Scientist: The target is the DNA sulfur modification protein DndE: MGFRLKTSIQTKEIFEELGSRMNLKPFALCKLAISISLSNSEPIENYESIDNNGLELNRQTITNQYDTLFKTLLEQHAGRHLSDDEYFPNQVKLHIDRGALMLKNRYNYSSNLEHFITQIVQENNNL

The starting nanobody, numbered sequentially along its chain, is: EVQLVESGGGVVQPGGSLRLSCVASRIDIRYFAMAWYRQTPGNQRDWLATIKPSGRTKYADSVKGRFTVSRDNAKNTVYLQMNSLRPEDTALYYCRDSVLGYWGQGTLVTVSS

Here is the predicted structure of the unmutated complex.
């Protein structure tokens, strides 16, 4: 059973930038990243995270009271049961890293923070 | 905004070869799994090949051994080398980024006598 994960260095850099600009903690950004990644139907197993040199985060801090919900959502996205190790850290890390890239792209093309929030809500509504 | 632009399609005889290109803008393909799909009228887009950031590749059985996906990170470009083309390879070919979900416009490949 895994209780820690390490993000890519790219995710660390994205979260430092977005966290500063949006006044959000890394754990809030993790939840946003997982949520936006789940809106993308591409199998997460096709995403290859480049490294484990980023942020080290605890499972309890990322998922806490929502751990069962996150596992259910990741299983629904995968279309199959995930063992605990497959769920955390493996797939959660992939969704965080993929989601971080998705958040960065939306932020870069938004004219302001309100537009950025609206785009994220619209993508999640298409689940 | 991210753009993917395919090129290199055309008309070729059975047994011939074509090389498709996909130029990406406003993403760095070094960090993205990139894929090729194709579509015939009235059908879903069929996955053909994926190249991962590591350089590792995967292929659909229908094209394995005939098609090769590659990339040039300096040109931010993904390629699909298609050899031993058959009439059933006639389709609109799309490039896709697997992270952000963007599609190109497609490039038409016609294989006919």
């Amino acid at each position: 059973m895994g209780f820690r994960l390490k993000t890519s260095i790219q995710t660390k850099e994205i979260f430092e930038e977005l966290g500063s600009r949006m006044n959000l903690k890394p754990f809030a950004l993790c939840k946003l990243a997982i949520s936006i990644s789940l809106s993308n139907s591409e199998p997460i197993e096709n995403y290859e995270s480049i490294d484990n040199n980023g942020l080290e985060l605890n499972r309890q801090t990322i998922t806490n009271q929502y751990d069962t919900l996150f596992k259910t959502l990741l299983e629904q996205h995968a279309g199959r049961h995930l063992s605990d190790d497959e769920y955390f850290p493996n797939q959660v890390k992939l969704h965080i890293d993929r989601g971080a890239l998705m958040l960065k792209n939306r932020y870069n093309y938004s004219s302001n923070l309100e537009h950025f929030i609206t785009q994220i809500v619209q993508e999640n509504n298409n689940l | 905004e991210v753009q993917l632009v395919e090129s290199g399609g055309g008309v070729v005889q059975p047994g011939g070869s074509l090389r498709l290109s996909c130029v990406a803008s406003r993403i760095d393909i070094r960090y993205f799994a990139m894929a090729w799909y194709r579509q015939t009228p009235g059908n879903q887009r069929d996955w053909l090949a994926t190249i991962k950031p590591s350089g590792r590749t995967k292929y659909a059985d229908s094209v394995k051994g005939r098609f090769t996906v590659s990339r040039d990170n300096a040109k931010n470009t993904v390629y699909l080398q298609m050899n031993s083309l058959r009439p059933e390879d006639t389709a609109l070919y799309y490039c896709r980024d697997s992270v952000l979900g963007y599609w190109g416009q497609g490039t038409l490949v016609t294989v006919s006598s």

All structures and binding effects here are predicted, not measured.

True or false: R26S strengthens binding to the target.

Colleague: False; predicted binding is essentially unchanged. In the binder's CDR1, R26 rests against target Y109, whereas serine only grazes target N105. That loss seems tolerable in the starting design, which remains the running best.

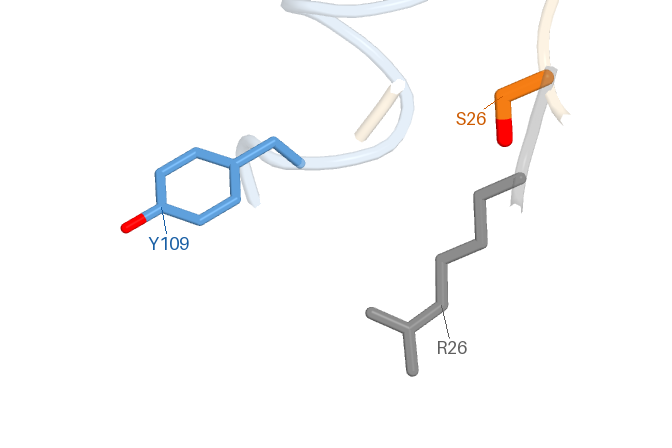
R26S near target Y109, with the old side chain gray, the new one orange and target residues blue. Throughout, dashed lines are the polar contacts of just the one model drawn; the text goes by what most predictions agree on, which may be fewer bonds.

Scientist: Is S54E+G101Y likely to be harmful to binding?

Colleague: No, likely beneficial, and it becomes the running best. In CDR3, G101 hardly reaches target N40, but tyrosine packs against target N40, E42 and R98 and hydrogen-bonds to R98. In CDR2, position 54 trades a hydrogen bond to target E48 for a faint touch on I50. Binder Y31 gains a backbone hydrogen bond to target Q10, while F32, K52 and V99 lose some packing. The ring plausibly fills unused space, but this pair cannot apportion credit.

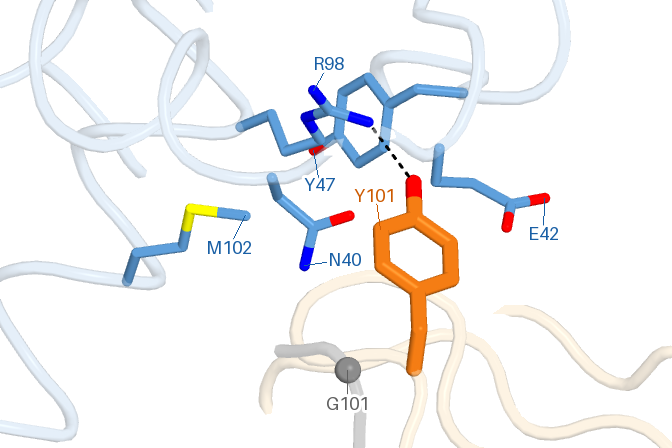
G101Y with target N40, E42, Y47, R98 and M102.

Scientist: I need a binder at least as good as the running best. Does Y31E+R56N clear that bar?

Colleague: No, it is predicted to fall short. Glutamate at CDR1 position 31 keeps the backbone bond to target Q10 and adds a salt bridge to target K104, while CDR2 position 56 loses its light contact with target I50. The pose shifts, costing binder P53 its packing on I50 and Y101 its hydrogen bond to target R98. Those losses may outweigh the new charge pair.

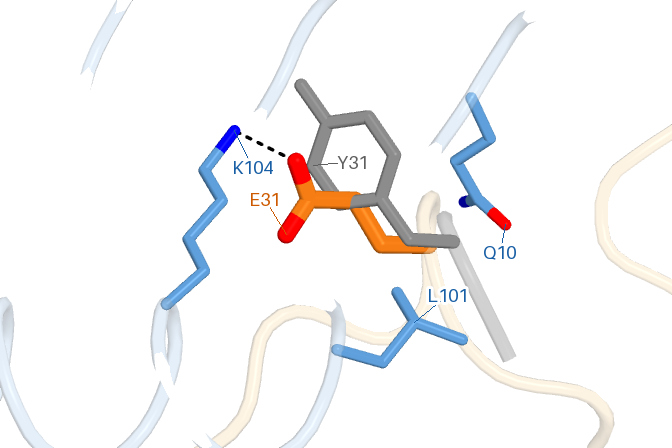
Y31E with target Q10, L101 and K104.

Scientist: Compare the R26T variant with the running best: which binds more tightly?

Colleague: The running best, by a wide predicted margin. Binder R26 now makes a backbone hydrogen bond to target N105 as well as lying against Y109. Threonine yields no reliable pose. Serine was tolerated in the starting design, so either threonine's branching fits poorly or arginine matters more now.

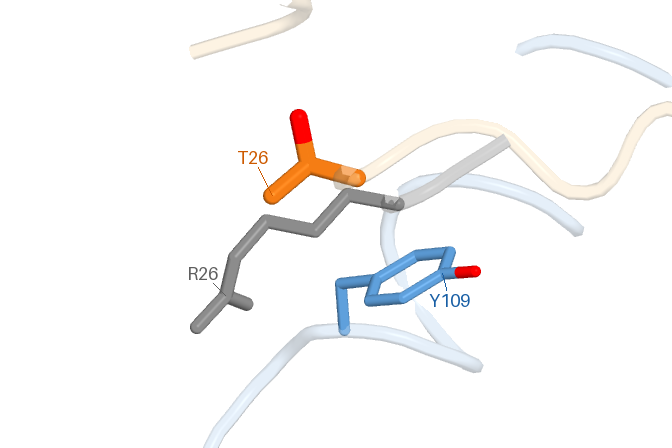
R26T beside target Y109.

Scientist: True or false: R56I strengthens binding.

Colleague: False; the prediction is about level, so the running best stays. Binder R56 only brushes target I50, and isoleucine makes no lasting contact, so there seems little to lose.

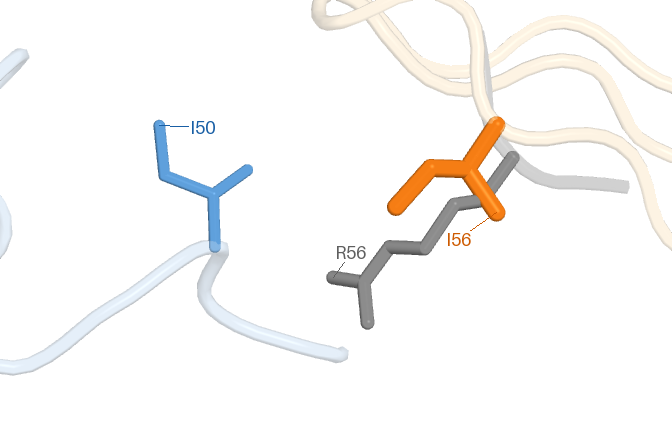
R56I beside target I50.

Scientist: Is Y101G likely to be harmful?

Colleague: Yes, likely harmful. Glycine gives up the ring's contacts with target N40, E42 and R98, keeping just a trace of E42. Binder V99 picks up packing on target Y47 and R98, but Y31's bond to target Q10 and K58's salt bridge to target E48 disappear. With E54 unchanged, this isolates the tyrosine's contribution, and Y101 stays.

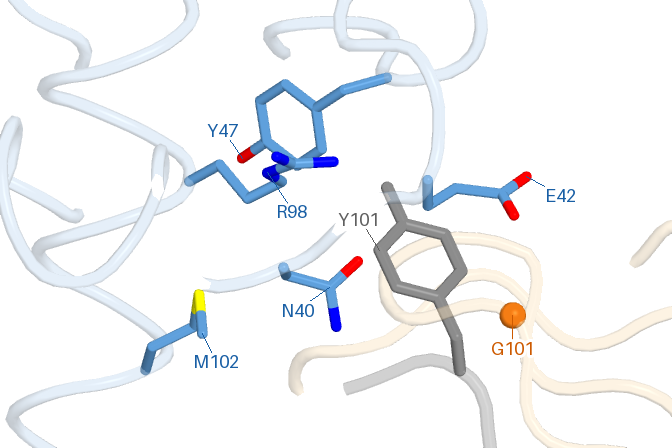
Y101G with target N40, E42, Y47, R98 and M102.

Scientist: Does R26A at least match the running best?

Colleague: No, its predicted binding is weaker. Alanine keeps the backbone bond to target N105 but loses the packing on Y109. That suggests arginine's long side chain is useful against the aromatic ring in this design.

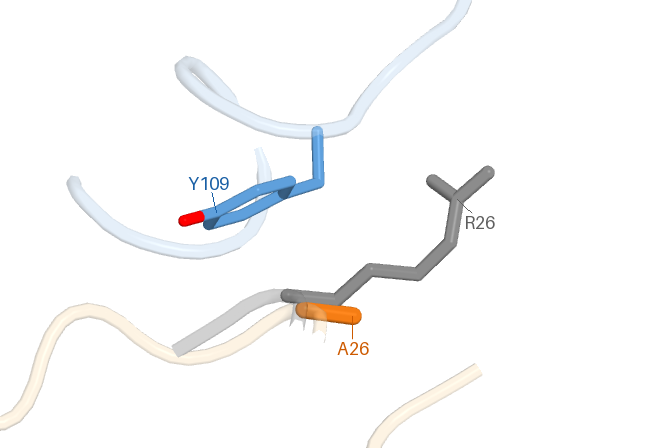
R26A beside target Y109.

Scientist: Which binds more tightly, the I27Q variant or the running best?

Colleague: The running best, by prediction. Either residue at this CDR1 position only skims target N105 and Y109, and binder V99 even gains a backbone hydrogen bond to target N40 and packing on Y47. The contacts don't explain the decline.

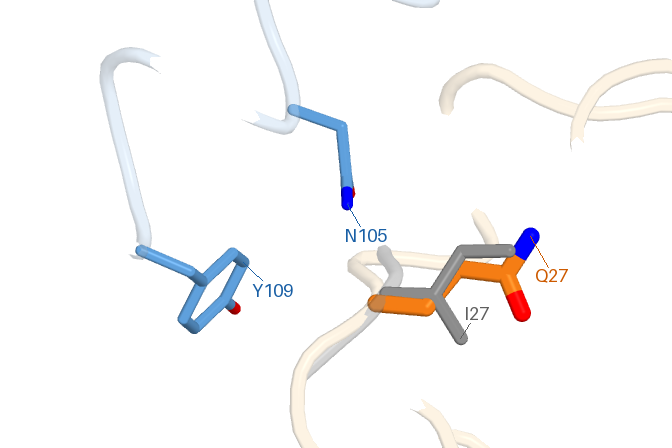
I27Q with target N105 and Y109.

Scientist: True or false: E54S+Y101H strengthens binding.

Colleague: False; predicted binding is much weaker, and no dependable pose emerges. Binder E54 barely meets target I50, while Y101 engages target N40, E42 and R98. The smaller histidine may be a poor stand-in for tyrosine, though its effect can't be separated from the serine's.

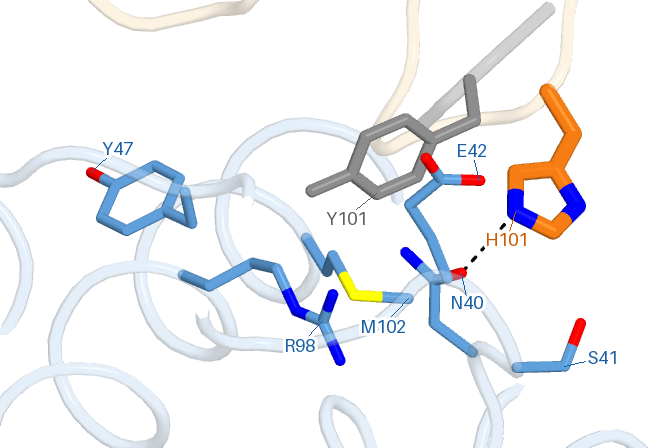
Y101H with target N40, S41, E42, Y47, R98 and M102.

Scientist: Is R96L likely to be harmful?

Colleague: Yes, likely very harmful. R96 in CDR3 forms a salt bridge with target E42, which uncharged leucine cannot do, and the complex no longer has a convincing pose. That charge pair probably anchors the loop.

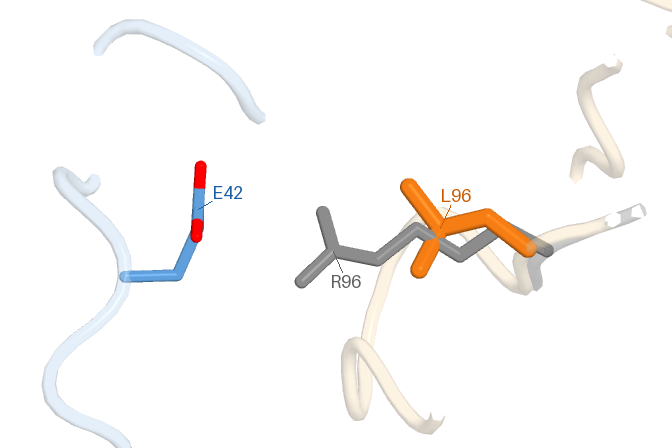
R96L beside target E42.

Scientist: Does Y31L hold up against the running best?

Colleague: Yes, it is predicted to match it, without replacing it. Leucine keeps the backbone bond to target Q10 and packs against K104 and N105, while binder D28 gains contacts with target N105, N108 and Y109. However, CDR2 loses the K52 and K58 salt bridges to target E48 and P53's packing on I50. The gains and losses appear to cancel.

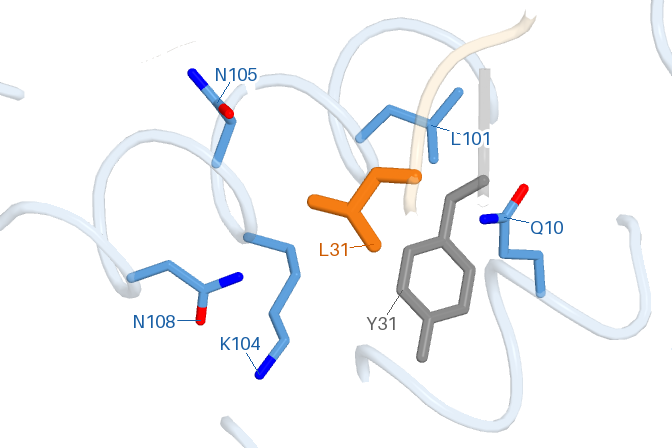
Y31L with target Q10, L101, K104, N105 and N108.

Scientist: Between the D28P variant and the running best, which binds more tightly?

Colleague: The running best is predicted to, by far. Binder D28 only lightly touches target N105 and Y109, yet proline leaves no trustworthy pose. Its rigid ring and missing backbone NH may distort CDR1.

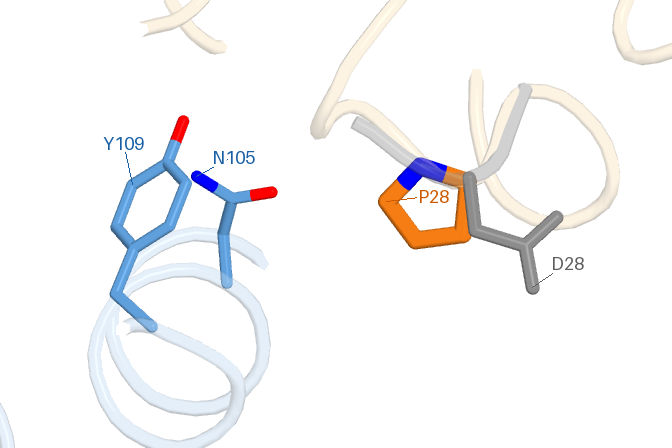
D28P with target N105 and Y109.

Scientist: True or false: K52F strengthens binding.

Colleague: True, predicted binding improves, making this the running best. The CDR2 lysine's salt bridge to target E48 gives way to phenylalanine packing against that residue. Binder R56 now pairs with E48, and F32 regains its packing on target L101. The ring seems to add contact surface while a neighbor supplies the charge.

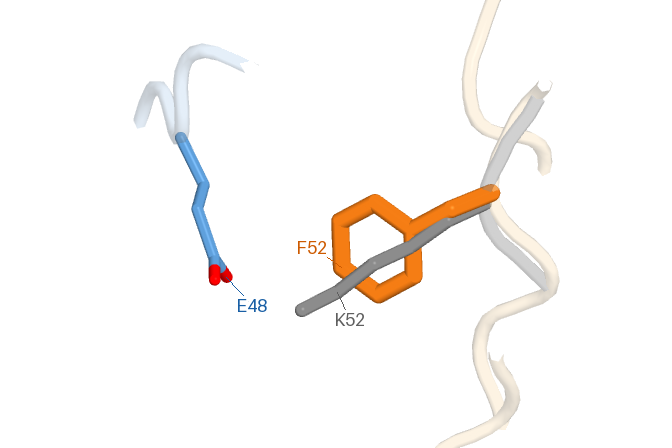
K52F beside target E48.

Scientist: Is S98T likely to be harmful?

Colleague: No, likely neutral, and it isn't carried forward. At this CDR3 position, serine and threonine both only graze target Y47, so the extra methyl apparently changes little.

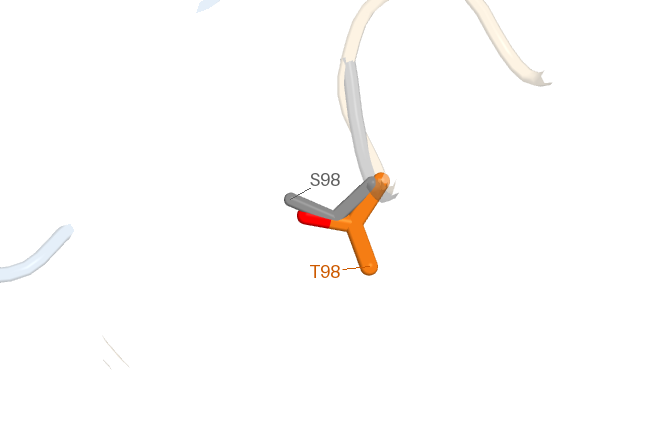
S98T, with no target residue close enough to be drawn.

Scientist: Is the D28T variant at least as good as the running best?

Colleague: Yes, they are predicted to be level, so binder D28 stays. Threonine turns glancing contacts into a backbone hydrogen bond with target N105 and a hydrogen bond with Y109. These may merely replace bonds to water, bringing no net gain.

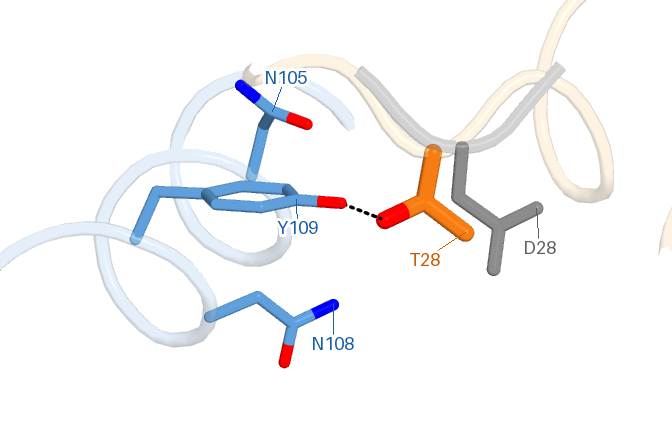
D28T with target N105, N108 and Y109.

Scientist: Compare the S98L variant with the running best: which binds more tightly?

Colleague: The S98L variant is predicted to, and it becomes the running best. Leucine, like serine, scarcely reaches target Y47, so contacts don't account for the gain. It might support CDR3's shape in a way the smaller serine and threonine cannot, but that is conjecture.

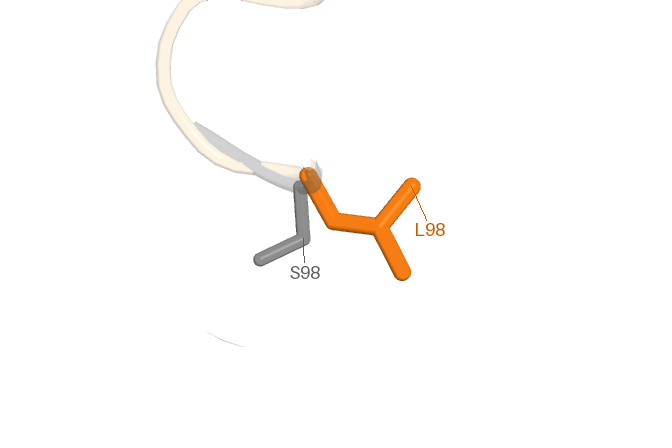
S98L, with no target residue close enough to be drawn.

Scientist: True or false: R56N+R96H strengthens binding.

Colleague: False; predicted binding is much weaker. Binder R56 and R96 form salt bridges with target E48 and E42 respectively, and neither shorter replacement holds any steady contact. This echoes R96L, though R56 now has a charge partner too, so both losses may matter.

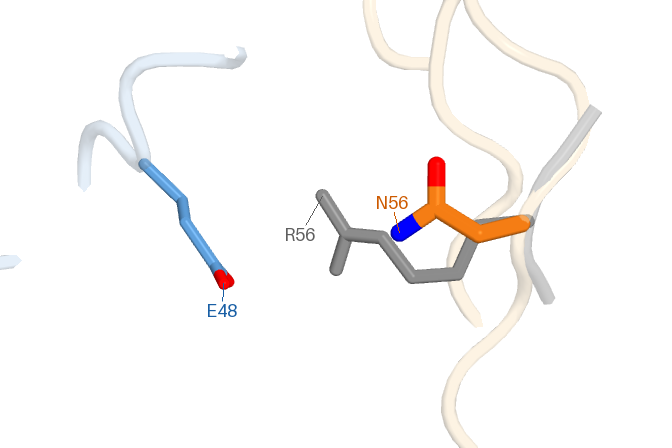
R56N beside target E48.

Scientist: Which design is best overall?

Colleague: The one carrying K52F+S54E+S98L+G101Y, predicted to bind far better than the start, with a confidently modelled interface: EVQLVESGGGVVQPGGSLRLSCVASRIDIRYFAMAWYRQTPGNQRDWLATIFPEGRTKYADSVKGRFTVSRDNAKNTVYLQMNSLRPEDTALYYCRDLVLYYWGQGTLVTVSS

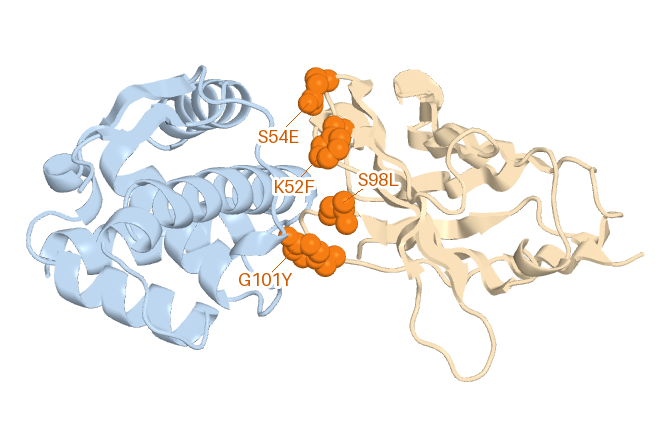
The whole final complex, with the target pale blue, the binder pale orange and side chains that differ from the start as orange spheres.

Scientist: What does this target want from a binder?

Colleague: The predictions favor positive charge facing its acidic loop residues: binder R96 for target E42, and binder R56 and K58 for target E48. They favor aromatic rings alongside, with binder F52 against E48 and Y101 across target N40, E42 and R98. Leucine is preferred at binder position 98, for unclear reasons.

Against the target's helices, the model uses hydrophobic binder residues: F32 and V99 on target L101, and L100 on M102. Binder R26 offers a long side chain to target Y109, Y31 makes a backbone bond to target Q10, and P53 and E54 rest on target I50 in a loop.

The predictions disfavor replacing binder R96, shrinking Y101, alanine or threonine at 26, glutamine at 27 and proline at 28. They also caution against chasing new CDR1 contacts at the expense of CDR2's hold on target E48 and I50.